The nanobody covers a patch of hydroxyquinol 1,2-dioxygenase where a helix offers nonpolar side chains and the neighboring strands and loops carry acidic and basic ones. All structures here are computer models, and the effects on binding are predicted from them, not measured.

Target sequence: MTVAYQTRFGSLKHYEKGHVEPIDDDVRHYAFSNCFEIASISRPYEKVVFGQNQIYVLETLRAEGTSPWYTCAHDEFALVMDGDVEVHLVQLDASQTVADKEKNGAVLVKGEPQGRKMGWMKLSRGHQGLLPKNTAYQFRSAGDPGVIVLQSCKGELSVEKWTEICQAH

Starting nanobody: QVQLVETGGGLVQPGGSLKLSCAASGSTSIPNIMGWYRQAPGKQRELVATMNILGEPYSEDSVKGRFTISRDNAKNTVYLQMNSLKPEDTAVYYCNANILERGIRRYWGQGTQVTVSS

Here is the predicted structure of the unmutated complex.
């Protein structure tokens, strides 16, 4: 059975979408928070959840100074919303990768990362970077702070706070 | 133009107290973070304490229990109450503010000298 497809054109004024059903009747399972406001009041590099669906999270971070080294058993995706942020990468030796391959979210690298240096990239507003599994990554920012949004899974470094600041009024 | 003006520095004996004050002017919004850094001669500037717009403080371990940060959002002013001062607290103390405009912008004061000696 072949379905014939037609191109449909929409606009912000003529958006056609079905009903969005809340998961578990908790609207906090959808993104309702301002990533800039959360990042601006958080500690540097706190991975603050501002959007969540089941285990999947969007986290916002204020990039200020040098972050810890992180690694993850799955890929993560970084989007720089503002500022200039360097991302330094090391392909880790097996001894420093996450032992539990089903572990959700990033963890701190124990000690200095050991492995092959992959280099670094400078990300500016609107730039995106893949943070591959089994690599160590570190953010660096000088001058005015940057704002990073991470797509990840909720884990031990995920911070859940201040949702009412972004959703009130 | 945003300006940060520190006051309250000076010379004090070991074990003494000082209260630093810093007022931010020229901003149309309340700074989301205000705080204090210090720099001793020959050393890097280091964080001392911060307070966000919600009144949540943070202090470095070296000053916890001795220094207390507070702020008055209506006056765009941050304070650092420094008690039990030691000679190693001698430094220039800089006020800092993070203000959310379109992005996050970081501002510094000119600094105020704190000297702890007999």

Residues are numbered sequentially along each chain, not by an antibody scheme. At the start, the binder's CDR1 and CDR2 loops gather around target I41, while CDR3 reaches from the helix to target E64, D82 and D144. Every mutation is in the binder, and each mutant is built on and compared with the template, the best design so far.

What happens when I53V in CDR2 is paired with R105P in CDR3?

Predicted binding is much weaker, and the template stays. Binder I53 only grazes target I41, but R105 forms salt bridges with target D82 and D144. The mutant has no reliable modelled pose. Proline removes the charge and constrains the backbone, either of which could upset CDR3.

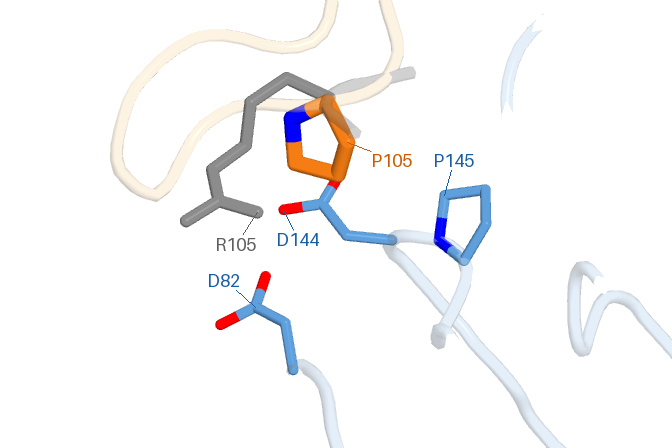
R105P is laid onto the template's pose near target D82, D144 and P145, with the old side chain gray, the new one orange and target residues blue. Dashes in these pictures mark polar contacts in a single prediction; some don't hold up in repeat predictions, and the text doesn't count them.

How do E101G and R105K, both in CDR3, affect binding?

They are expected to hurt and are not kept. Position 101 makes no lasting target contact as glutamate or glycine. K105 retains the salt bridge to target D144 but loses D82, perhaps because lysine's compact charged tip spans less than arginine's broad guanidinium group. Glycine may also loosen the loop.

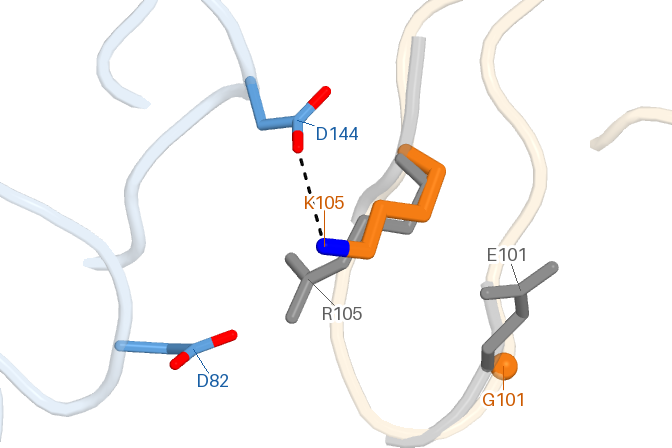
R105K and E101G are shown with target D82 and D144.

What follows from combining N98I and R105N in CDR3?

The mutant is dropped, with far weaker predicted binding. Binder N98 hydrogen-bonds to target E64, whereas nonpolar I98 merely brushes target P145, and neutral N105 loses both salt bridges. The binder shifts, also separating its N32 from target S40 and its L54 from target I41.

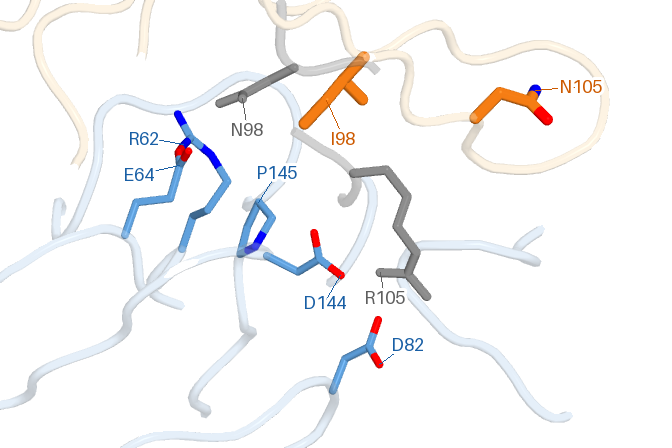
N98I and R105N appear with target R62, E64, D82, D144 and P145.

How does CDR3 respond to two tyrosines, N98Y and L100Y?

This pair is expected to hurt greatly and is set aside. In the template, N98 bonds to target E64 and L100 nestles against F36, E37 and S40 of the target helix. The rings may be too bulky here, though the mutant cannot be placed reliably enough to tell.

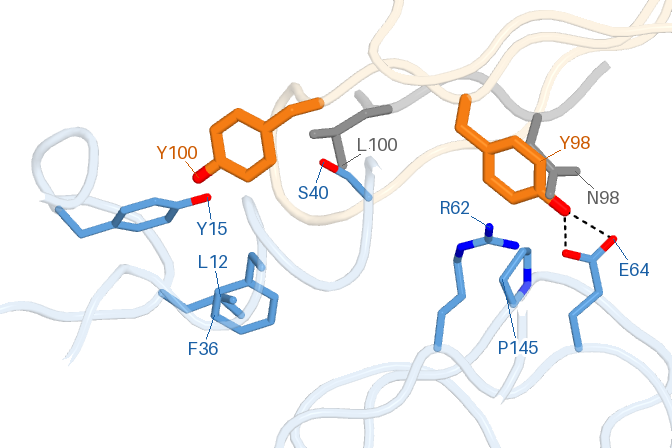
N98Y and L100Y are drawn among target residues including F36, S40, R62 and E64.

What about E56F in CDR2 with L100V in CDR3?

Predicted binding is much weaker, so neither stays. Binder E56 only skims target W162, while L100 lies against the helix. Shorter, beta-branched valine may fail to reach that surface, but no dependable pose emerges and the phenylalanine could share the blame.

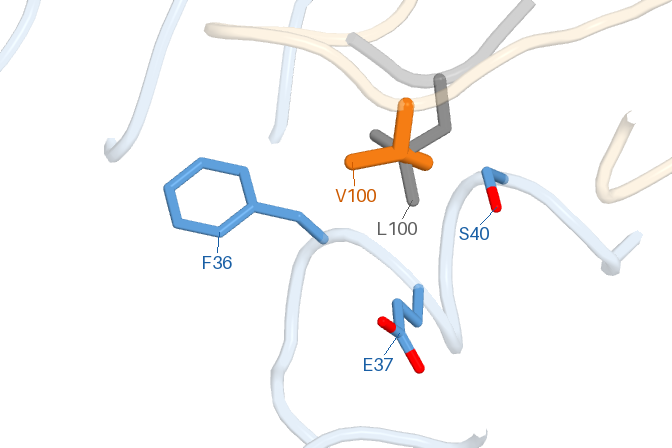
L100V is shown beside target F36, E37 and S40.

What do I53Y in CDR2 and N98D in CDR3 do together?

Predicted binding is stronger, and both enter the template. Where I53 grazed target I41, the larger Y53 rests against target K13 and I41. D98 trades the hydrogen bond to target E64 for a salt bridge with target R62, although its charge lies near the equally negative E64.

Elsewhere, binder I104 loses its packing against target R62. Binder R106 comes near that same positive residue and stops packing against target E64, while keeping their salt bridge. The added aromatic surface and charge pair plausibly outweigh these costs, but neither mutation can be credited alone.

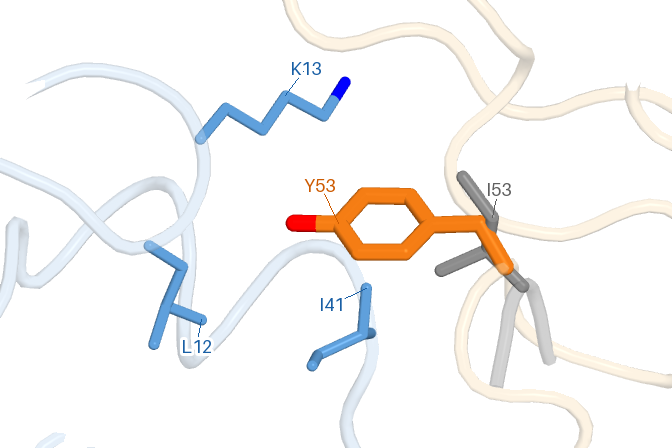
I53Y appears with target L12, K13 and I41.

How does a mutant with I33V in CDR1 and R105M in CDR3 fare?

Its predicted binding is far weaker, leaving the template unchanged. Binder I33 leans on target I41, while the smaller V33 only brushes target S40 and I41. Methionine is long but uncharged, so position 105 loses the template's salt bridge to target D144 and finds no stable replacement. The pose also shifts.

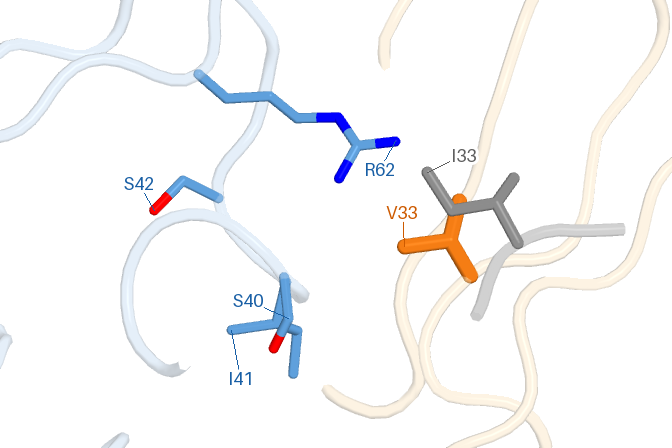
I33V is drawn with target S40, I41, S42 and R62.

What is the effect of Y58Q in CDR2 plus D98W in CDR3?

They are expected to hurt badly and are discarded. The mutations remove the ring that lies against target R43 and the carboxylate that pairs with target R62. Tryptophan may also crowd this polar spot, though there is no trustworthy pose to confirm it.

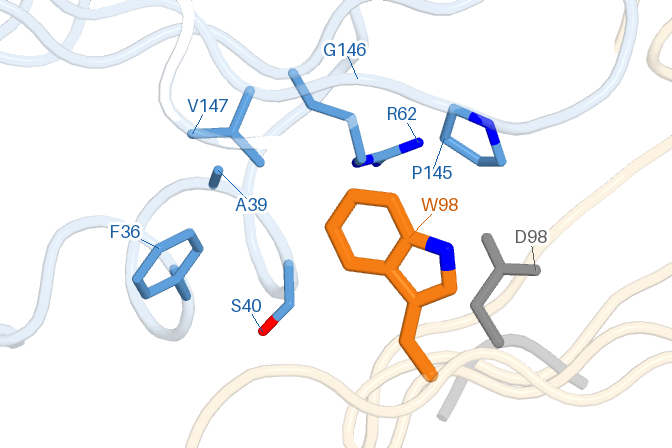
D98W is shown among target residues including F36, S40, R62 and P145.

Does binding change with S29T in CDR1 and R105L in CDR3?

It is predicted to be much weaker, and the template stands. Binder S29 has no persistent target contact, whereas R105 pairs with target D144. The mutant yields no convincing pose, but leucine's inability to form that salt bridge is the likelier cause.

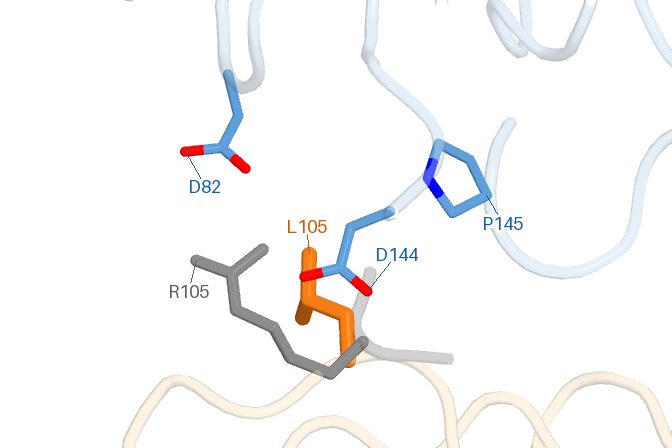
R105L is laid onto the template's pose near target D82, D144 and P145.

What comes of D98Q and G103Y in CDR3?

Predicted binding is far weaker, and neither is retained. Neutral glutamine cannot replace the salt bridge from D98 to target R62. Binder G103 lightly touches target D82, and a tyrosine there could crowd the target or distort the loop. Without a reliable pose, both explanations remain tentative.

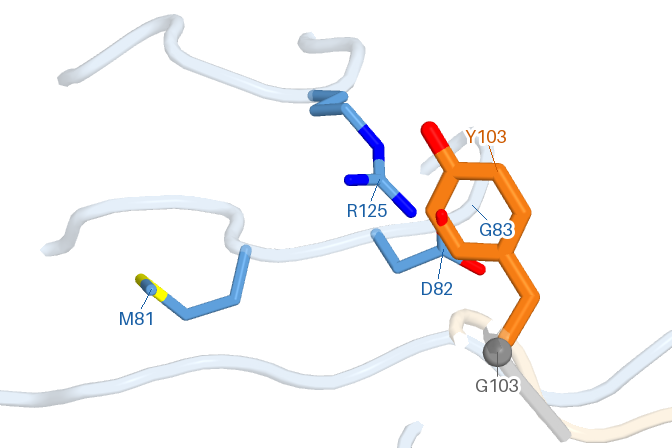
G103Y is laid onto the template's pose near target M81, D82, G83 and R125.

How do two glutamines in CDR3, I104Q and R106Q, perform?

They are expected to hurt severely and are left behind. Binder I104 fits against target A39, S40, P145 and V147, a largely nonpolar surface suited to isoleucine. Binder R106 forms a salt bridge with target E64, makes a backbone hydrogen bond to target D144 and rests on target P145. Neither glutamine holds a contact, and the binder adopts a different pose.

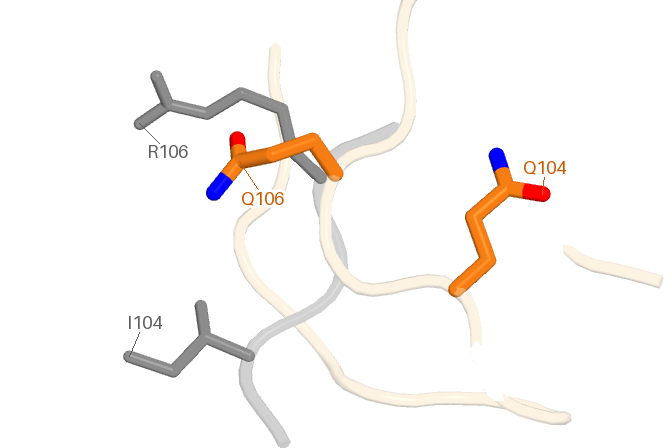
I104Q and R106Q are shown with the old binder laid onto the new pose.

What happens with N32A and I33V in CDR1?

The pair is expected to help, and this mutant becomes the template. Binder N32 hydrogen-bonds to target S40 and lies against both S40 and I41, while A32 keeps only the packing with S40. V33 exchanges firm contact with target I41 for glancing contacts with target S40, I41 and R62. These thinner contacts do not explain the gain. Because I33V is tolerated here, R105M probably drove the loss when those two were paired.

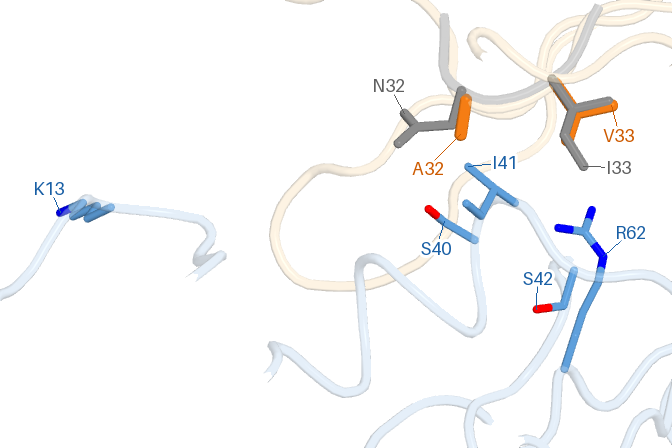
N32A and I33V appear with target K13, S40, I41, S42 and R62.

Where do V33Y in CDR1 and I104V in CDR3 lead?

Predicted binding becomes much weaker, so the template is kept. Y33 makes fuller contact than valine with target S40, I41 and R62, and hydrogen-bonds to the backbone of target S42. The pose is different, however: V104 lies against target L12 and S40, bonding backbone to backbone with L12, and lacks isoleucine's contacts with target A39, P145 and V147. The new contacts apparently do not make up for the old arrangement.

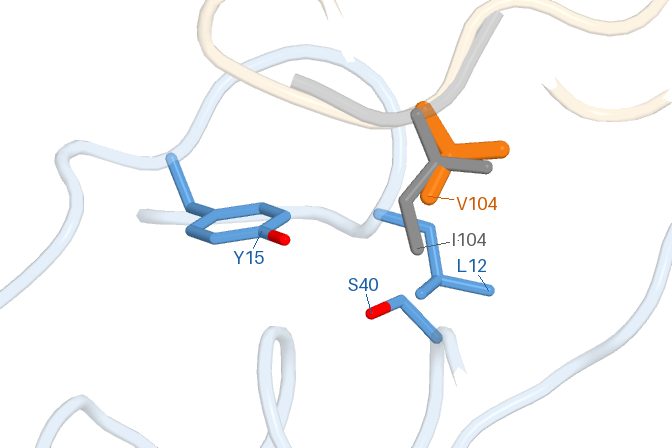
I104V is shown near target L12, Y15 and S40, with the old binder laid onto the new pose.

What do two isoleucines in CDR3, L100I and R102I, bring?

They are expected to hurt considerably and are not adopted. I100 still meets target E37 and S40 but swaps target F36 for L12. Position 102 makes only faint contacts, with target F36 and R125 before and L12 and R125 after. Leucine's shape may suit F36 better, though losing the arginine could also matter.

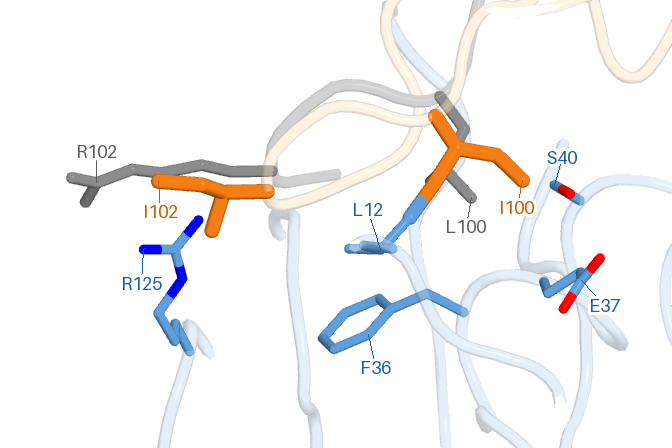
L100I and R102I are drawn with target L12, F36, E37, S40 and R125.

How does R102Q with I104P, both in CDR3, turn out?

Predicted binding is far weaker, and both are dropped. Binder R102 only skims target F36 and R125, but I104 sits snugly between the target's helix and its P145 and V147. Proline probably gives up that fit and bends the loop, although no credible pose is available.

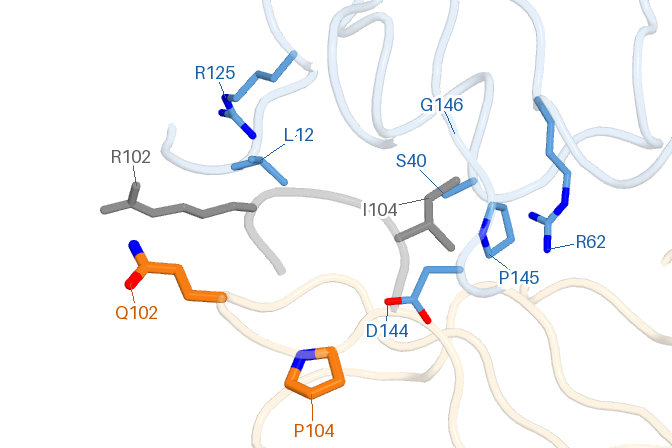
I104P and R102Q are laid onto the template's pose near target residues including S40, R125 and P145.

What results from V33R in CDR1 and R105K in CDR3?

The combination is expected to hurt greatly, and the template remains. In place of valine's light contacts, R33 gains a salt bridge to target E64 but approaches the positive target R62. K105 pairs with target D144, whereas this template's R105 pairs with target D82. Repulsion at position 33 and a poorer fit of lysine may both contribute.

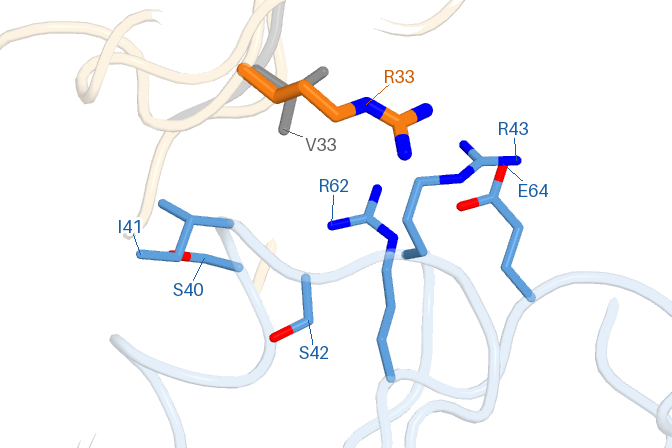
V33R appears among target residues including I41, R62 and E64.

The best design overall carries N32A, I33V, I53Y and N98D. Its predicted binding is stronger than the starting nanobody's, with moderate confidence in the modelled interface.

Final nanobody: QVQLVETGGGLVQPGGSLKLSCAASGSTSIPAVMGWYRQAPGKQRELVATMNYLGEPYSEDSVKGRFTISRDNAKNTVYLQMNSLKPEDTAVYYCNADILERGIRRYWGQGTQVTVSS

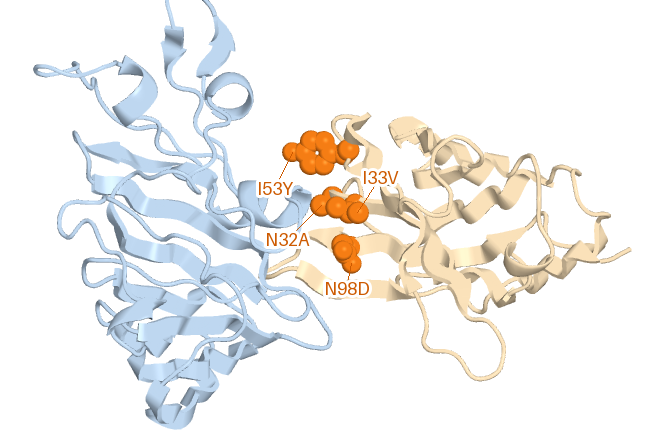
The whole final complex is shown with the target pale blue, the binder pale orange and the side chains that differ from the start as orange spheres.

The predictions favor a binder that combines nonpolar packing with matched charges, though paired mutations leave each residue's role an inference. CDR3 appears to carry the interface, with leucine at 100 against target F36, E37 and S40, and isoleucine at 104 against target A39, S40, P145 and V147. The favored charges are aspartate at 98 for target R62, arginine at 105 for target D82 or D144, and arginine at 106 for target E64. In CDR2, N52 hydrogen-bonds to the backbone of target I41, Y53 and L54 cover that residue, and Y58 rests on target R43. In CDR1, small side chains suit positions 32 and 33.

The predictions argue against bulky residues at binder positions 33 or 98, proline at 104 or 105, and even conservative replacements of L100, I104 or R105.